Minibinder design against an alanine--tRNA ligase

The target was alanine--tRNA ligase from an Acidimicrobiaceae bacterium, possibly a single domain of it.

Target sequence: MERLREREAELADVAARAGVPVGEVVDGVGRLRDQLKAAQDEVKALKKQLAGAAAGNLAEQAVDGIVVARVDGAERNDLRELALSLRDSPGVRAVVIGGAPEGGGAALVAATTEDSGIDAGTLVADATRAIKGGGGKDPRLVVAGGKDPEGLDEALDLVRAAAGIA

Starting binder: SRRERIIAALFAEYARVSRELKRERARFAASRIGSRAYNRAFKEIQRFLDELERILDRLEEVINQ

Co-folded model of the target and the binder:
């Protein structure tokens, strides 16, 4: 990677000064297009790798058994599965995960245990409005979508306030 | 020529953004999911990937004139 980028920069400099044939430049662009595709694939693989460690890492961030986290790049279904997995972790009473999926918009998932006495809908009512969204009414699991991902940080702060862990 | 200077500048910009992307990928890989570092690095990665694509699109446009 470093040698290819260094060589590409050297070629561009030579082309500017010496009028290098267009065919060599075309081949260079083709190689950079391939490099970009490989970088996109590597990011995808990193996301999967980091997601594989997700539950343990997030469970360690709990305050009073309540996990509130932002995870961008994950789709709504993936956030739901993560939230359910975290809720099942020892010591976890409630989980709220918000994030901006790659496809756009905002998602917010709340999952609570029965023993917690925490209603998932109540926990995220203000947060759901902050992302200009709506969701289900199940007291143990809310999956909400919204159109305003810029509201996600505020939404999660509102959840922390509602949970009394601000 | 002007065309050659534009091409050279675009290659140089691609190289610069590629270095930024490499740094952000390393930060992302070292981050914990759900952390501020994770979310910031992911956003920057997406921005740099989009920028590299735009640079390549512009290079192809200039080359084919």
């Amino acid at each position: 990677m470093e040698r290819l980028r260094e060589r590409e920069a050297e070629l561009a400099d030579v082309a500017a000064r010496a009028g290098v044939p267009v065919g060599e430049v075309v081949d260079g662009v083709g190689r950079l297009r391939d490099q970009l595709k490989a970088a996109q694939d590597e990011v995808k693989a990193l996301k999967k790798q980091l997601a594989g460690a997700a539950a343990g890492n997030l469970a360690e961030q709990a305050v009073d058994g309540i996990v509130v986290a932002r995870v961008d790049g994950a789709e709504r279904n993936d956030l739901r599965e993560l939230a359910l997995s975290l809720r099942d972790s020892p010591g976890v009473r409630a989980v709220v995960i918000g994030g901006a999926p790659e496809g756009g918009g905002a998602a917010l998932v709340a999952a609570t245990t029965e023993d917690s006495g925490i209603d998932a809908g109540t926990l995220v009512a203000d947060a759901t409005r902050a992302i200009k969204g709506g969701g289900g009414k199940d007291p143990r699991l809310v999956v909400a979508g919204g159109k305003d991902p810029e509201g996600l940080d505020e939404a999660l702060d509102l959840v922390r306030a509602a949970a009394g862990i601000a | 020529s002007r065309r050659e200077r534009i091409i050279a500048a675009l290659f140089a910009e691609y190289a610069r953004v590629s270095r930024e992307l490499k740094r952000e990928r390393a930060r992302f890989a070292a981050s914990r999911i759900g952390s501020r570092a994770y979310n910031r690095a992911f956003k920057e990665i997406q921005r740099f990937l989009d920028e590299l694509e735009r640079i390549l699109d512009r290079l192809e446009e200039v080359i084919n004139q």

All structures and binding effects described here were computed, and none was measured.

Mutant 1. Changing tyrosine 14 to phenylalanine and arginine 25 to methionine, in the binder's first helix, left predicted binding about level with the starting design, which remained the reference. Phe14 still packed against target Leu32 but lost the hydrogen bonds to its backbone and to Gln35. Met25 traded a salt bridge with target Glu42 for packing along Glu42, Val43 and Leu46, which may have compensated.

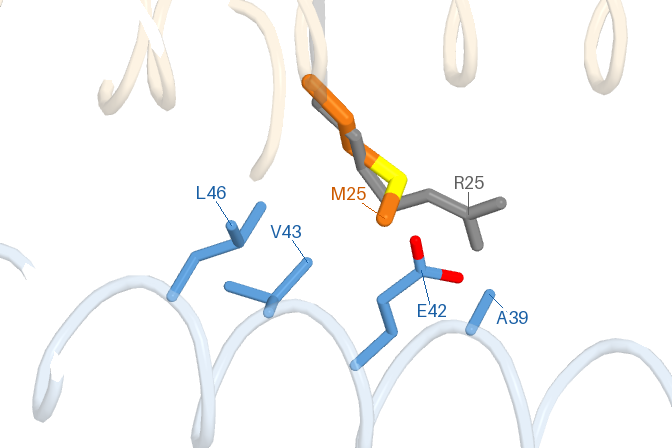
Arginine 25 to methionine beside target Glu42, Val43 and Leu46, with the old side chain gray, the new one orange and target residues blue. Dashes in these pictures mark polar contacts in a single prediction; the text goes by what most predictions agree on, which may be fewer bonds.

Mutant 2. Isoleucine 7 to leucine in the first helix, with asparagine 39 to glutamine in the second, made no appreciable difference to predicted binding. Ile7 had only grazed target Val25, while Asn39 had hydrogen-bonded to the backbone of target Arg70 and Asp72. Neither replacement kept a steady contact, suggesting those bonds contributed little.

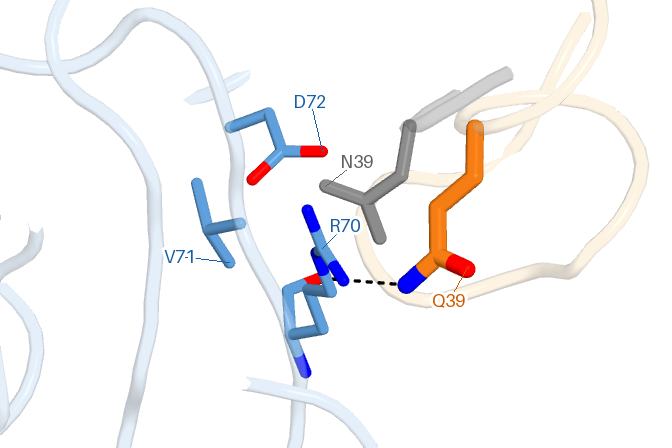
Asparagine 39 to glutamine near target Arg70, Val71 and Asp72.

Mutant 3. With isoleucine 7 to methionine and isoleucine 63 to phenylalanine, near the binder's two ends, predicted stability was essentially unchanged. Met7 gained packing on target Val14, whereas the bulkier Phe63 left target Val25 and Val29 and merely brushed Arg7 and Leu11.

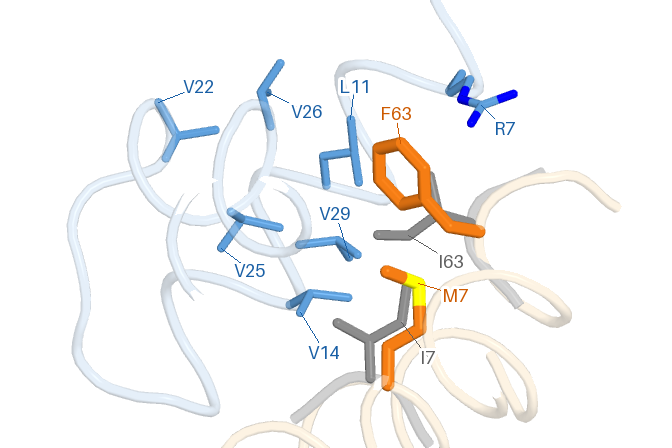
Isoleucine 7 to methionine and isoleucine 63 to phenylalanine among target Arg7, Leu11, Val14, Val25 and Val29.

Mutant 4. Serine 18 to alanine and lysine 22 to aspartate, both in the first helix, were predicted neither to stabilize nor to destabilize the complex. A faint contact between Ser18 and target Gln35 disappeared, as did Lys22's salt bridge with target Glu2. Surviving a charge reversal suggested that this bridge was dispensable.

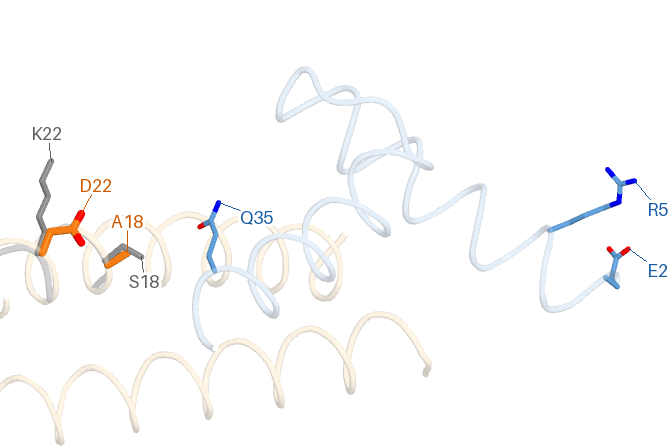
Serine 18 to alanine and lysine 22 to aspartate near target Glu2, Arg5 and Gln35.

Mutant 5. Phenylalanine 42 to arginine and leucine 56 to glutamate, both in the second helix, were predicted to destabilize the complex severely. Phe42 had lain against target Lys47, Asp72, Gly73 and Glu102, and Leu56 against Leu32, Arg33 and Leu36. The mutant could not be docked reliably. Placing a positive charge beside Lys47 or burying a carboxylate among leucines could each have been responsible.

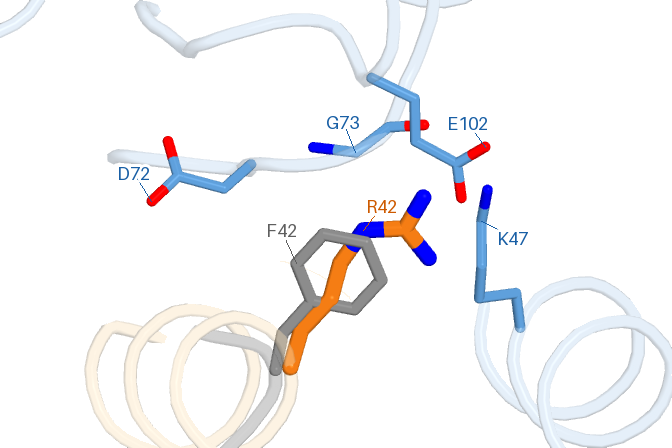
Phenylalanine 42 to arginine, overlaid on the reference pose, with target Lys47, Asp72, Gly73 and Glu102.

Mutant 6. The first-helix pair phenylalanine 11 to valine and tyrosine 14 to phenylalanine was predicted to bind about as tightly as the reference. Phe11 had covered target Ala12, Val25, Gly28, Val29 and Leu32; the smaller Val11 scarcely reached Leu32. Phe14 again kept its packing without hydrogen bonds. New contacts, including a salt bridge from binder Arg3 to target Glu10, may have offset the losses.

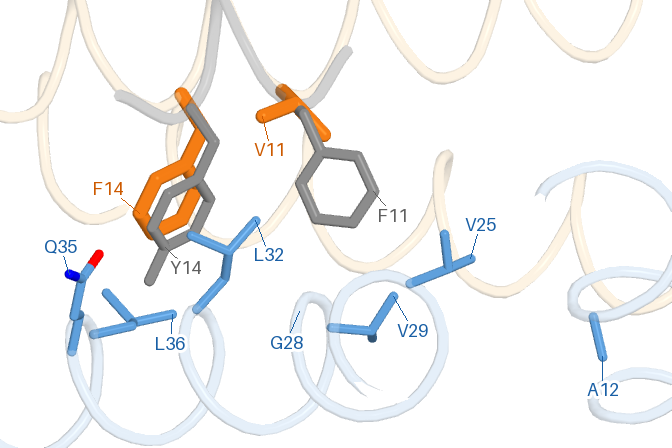
Phenylalanine 11 to valine and tyrosine 14 to phenylalanine near target Val25, Gly28, Val29, Leu32 and Gln35.

Mutant 7. Predicted binding also held steady with phenylalanine 11 to isoleucine in the first helix and leucine 49 to alanine in the second. Ile11 made no lasting contact, and Ala49 retained only a trace of the leucine's packing on target Gln40. Neither large side chain appeared essential.

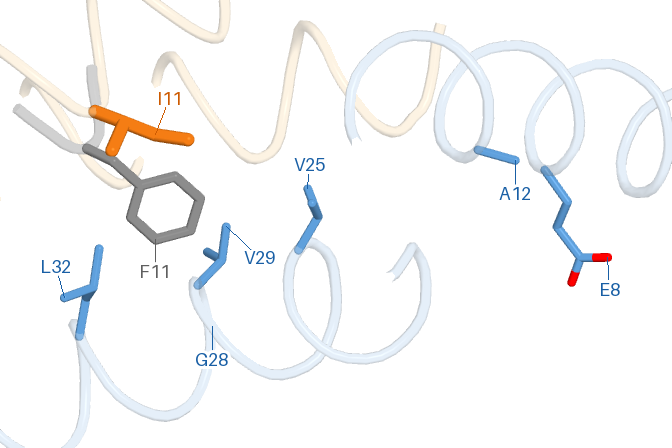
Phenylalanine 11 to isoleucine near target Ala12, Val25, Gly28, Val29 and Leu32.

Mutant 8. Glutamate 4 to asparagine and serine 18 to methionine, in the first helix, had little effect on predicted stability. Position 4 went from no steady contact to grazing target Leu11. The longer Met18 packed on target Gln35, while binder Phe11 slipped off target Val29.

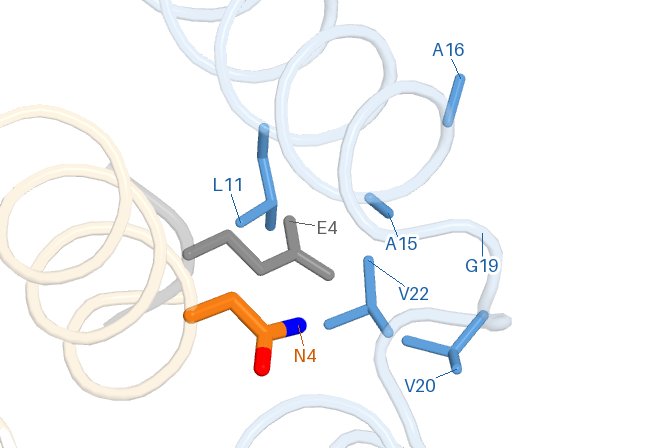
Glutamate 4 to asparagine near target Leu11, Ala15 and Ala16.

Mutant 9. With tyrosine 14 to phenylalanine and phenylalanine 28 to leucine, both in the first helix, the binder was predicted to bind far more tightly and became the reference. Phe14 stayed on target Leu32 without tyrosine's hydrogen bonds. Leu28 touched target Leu46, where the ring had also reached Lys47 and Leu50. The binder shifted: its Ile33 and Tyr38 left target Val71, Arg36 formed a salt bridge with target Glu102, and Tyr38 hydrogen-bonded to target Asp78. Since Phe14 had featured in neutral mutants, the smaller Leu28 plausibly allowed this reseating, though it was never tested alone.

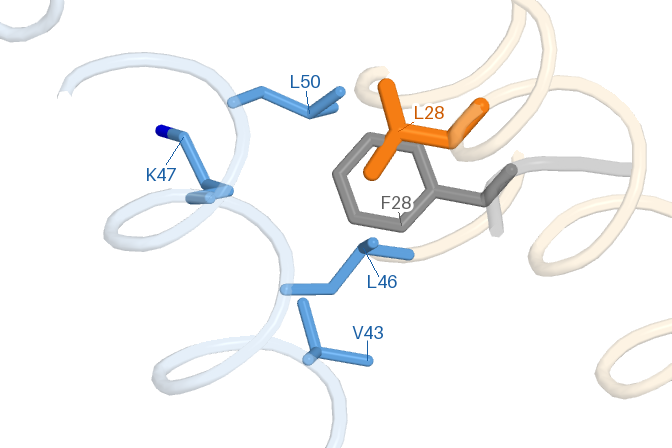
Phenylalanine 28 to leucine beside target Val43, Leu46, Lys47 and Leu50.

Mutant 10. Arginine 19 to leucine in the first helix and glutamate 53 to valine in the second were predicted to weaken binding greatly. Position 19 made no steady contact before or after, and Val53 packed on target Leu36 as glutamate had. However, the pose moved, breaking the bonds from binder Arg36 and Tyr38 to target Glu102 and Asp78. Valine's poor fit to helices may have contributed.

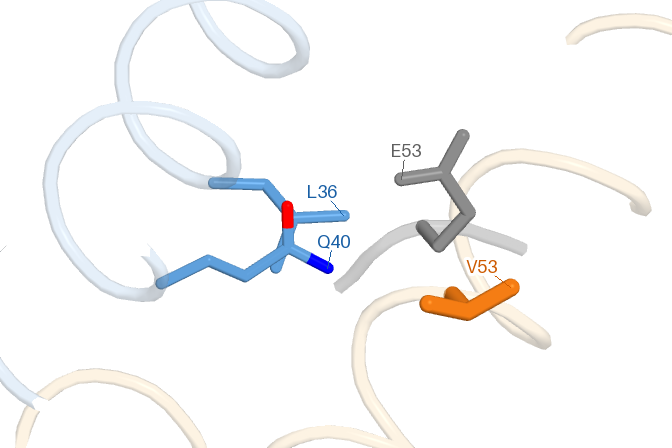
Glutamate 53 to valine near target Leu36 and Gln40.

Mutant 11. Returning phenylalanine 14 to tyrosine while changing arginine 23 to tryptophan, in the first helix, was predicted to destabilize the complex sharply. Tyr14 kept the packing on target Leu32 without regaining its hydrogen bonds, and neither residue at 23 steadily touched the target. The binder moved, but the local contacts did not explain the loss.

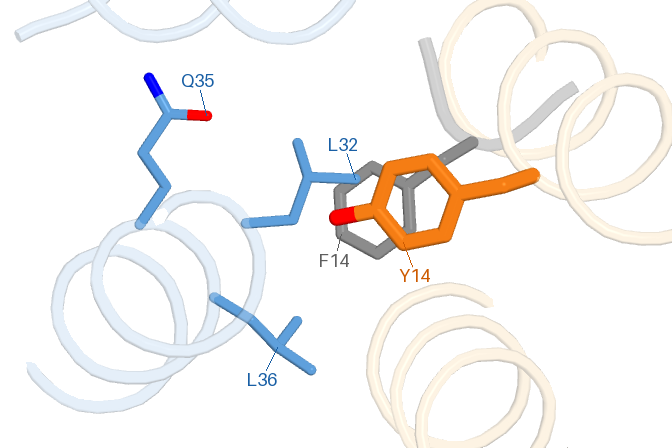
Phenylalanine 14 to tyrosine beside target Leu32, Gln35 and Leu36.

Mutant 12. At the binder's ends, arginine 3 to methionine and isoleucine 63 to alanine left predicted affinity much as it was. Met3 reached target Val14, where arginine had made no steady contact. Ala63 gave up target Val25, Val26 and Val29 for Leu11, again suggesting an adaptable end of the interface.

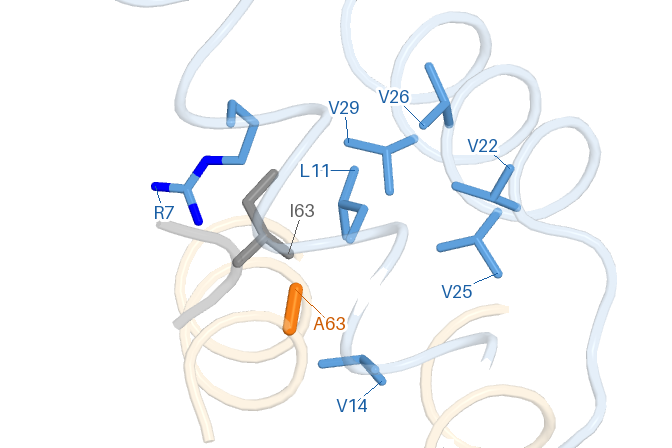
Isoleucine 63 to alanine near target Leu11, Val25, Val26 and Val29.

Mutant 13. Tyrosine 38 to glutamine and glutamate 53 to proline, in the second helix, gave a binder predicted to bind much more weakly. Gln38 lost tyrosine's hydrogen bond to target Asp78 and most of its packing on Leu50. Pro53 still touched target Leu36, but proline tends to distort helices. Either mutation could have caused the accompanying shift, which separated binder Arg36 from target Glu102.

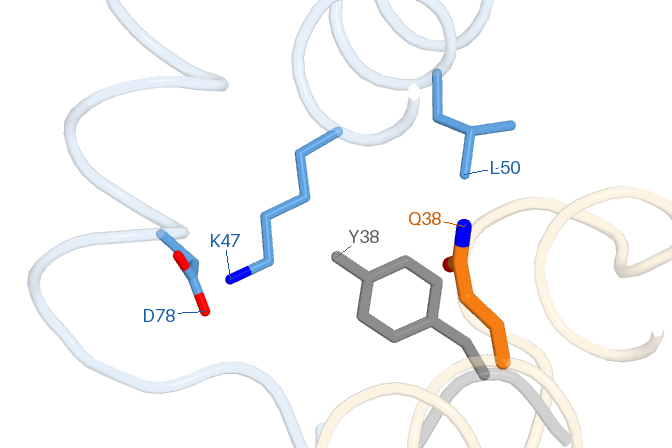
Tyrosine 38 to glutamine near target Lys47, Leu50 and Asp78.

Mutant 14. Phenylalanine 42 to aspartate and glutamate 53 to glutamine, in the second helix, were predicted to stabilize the complex, and both entered the reference. Asp42 replaced packing on target Val43 and Lys47 with a salt bridge to Lys47, despite the like charge of target Asp78 nearby. Gln53 kept glutamate's contact with target Leu36. The new charge pair was the likelier source of the gain, although the mutations were not separated.

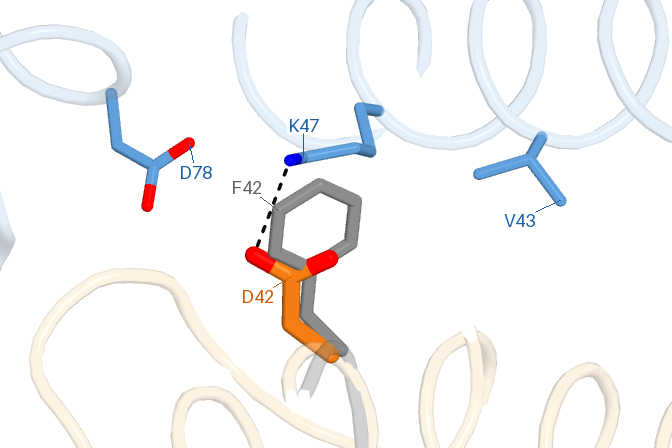
Phenylalanine 42 to aspartate beside target Val43, Lys47 and Asp78.

Mutant 15. Predicted binding barely moved with phenylalanine 11 to valine in the first helix and leucine 52 to phenylalanine in the second. Val11 lost the ring's contacts with target Gly28 and Leu32, while Phe52 took over leucine's packing on target Leu36, a site that apparently accepted either hydrophobic shape.

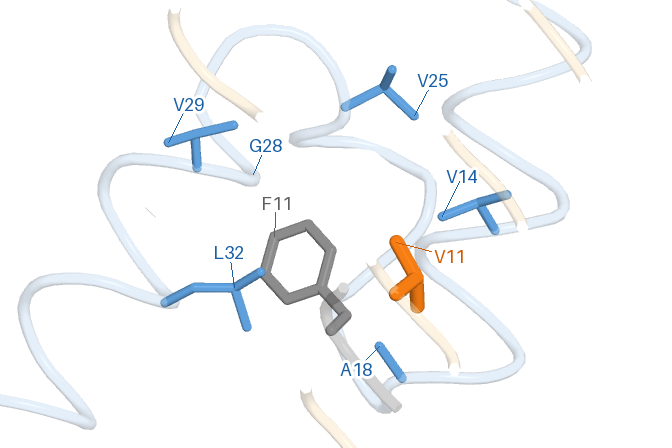
Phenylalanine 11 to valine near target Val25, Gly28, Val29 and Leu32.

Mutant 16. Arginine 25 to lysine in the first helix and asparagine 39 to serine in the second were predicted to destabilize the complex substantially. Lys25 preserved the salt bridge to target Glu42 and packing on Val43. The shorter Ser39 touched target Glu102 but lost asparagine's hydrogen bonds to it and to the Gly73 backbone. This suggested that Asn39, replaceable in the original pose, mattered in the shifted one.

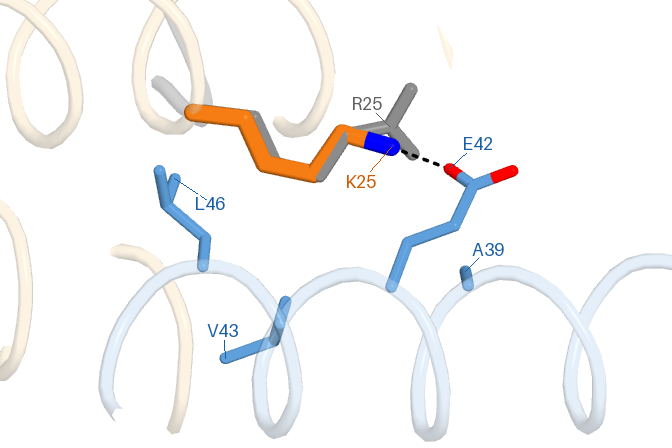
Arginine 25 to lysine beside target Ala39, Glu42, Val43 and Leu46.

Mutant 17. Isoleucine 7 to valine and leucine 21 to phenylalanine, in the first helix, were predicted to bind about as well as the reference. Val7 stayed on target Val25. Phe21 packed on target Ala39 and Val43, where leucine had only skimmed Ala39, but binder Arg25 lost its contact with Val43, perhaps cancelling any benefit.

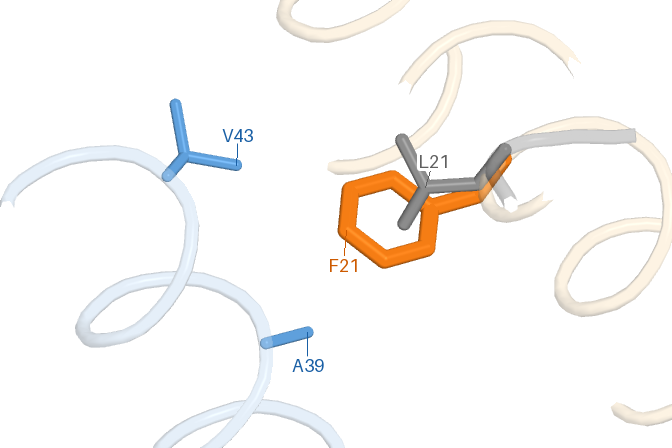
Leucine 21 to phenylalanine beside target Ala39 and Val43.

The best design was mutant 14, carrying Phe14, Leu28, Asp42 and Gln53. It had a confidently modelled interface and was predicted to bind far more tightly than the starting binder.

Final binder: SRRERIIAALFAEFARVSRELKRERARLAASRIGSRAYNRADKEIQRFLDELQRILDRLEEVINQ

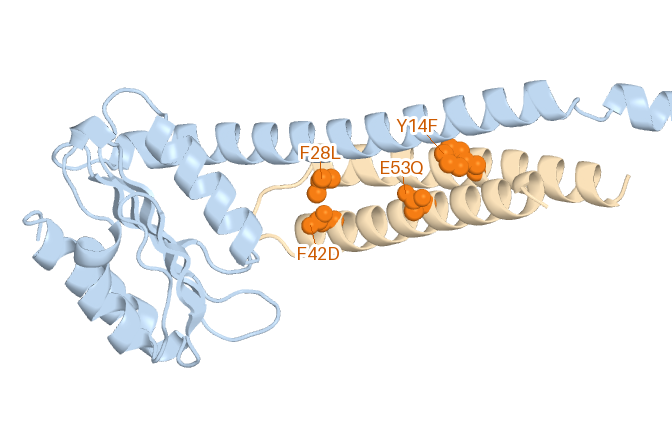
The final complex, with the target pale blue, the binder pale orange and side chains that differ from the start as orange spheres.

The predictions favored hydrophobic side chains along the target's helical face: binder Phe14, Leu52 and Leu56 against target Leu32 and Leu36, and a modestly sized Leu28 against target Leu46 and Leu50. They also favored complementary polar groups around the start of the binder's second helix: Arg36 and Asn39 toward target Glu102, Tyr38 toward Asp78, and an acidic residue at 42 toward Lys47. Binder positions 7, 11 and 63 tolerated several hydrophobic replacements, and added packing at 18 or 21 brought no evident gain.

Because mutations came in pairs, the cautions remained inferences. The predictions argued against a charge at binder position 56, a positive residue at 42, helix-disfavoring valine or proline at 53, and loss of the hydrogen bonds at 38 and 39 in the final pose.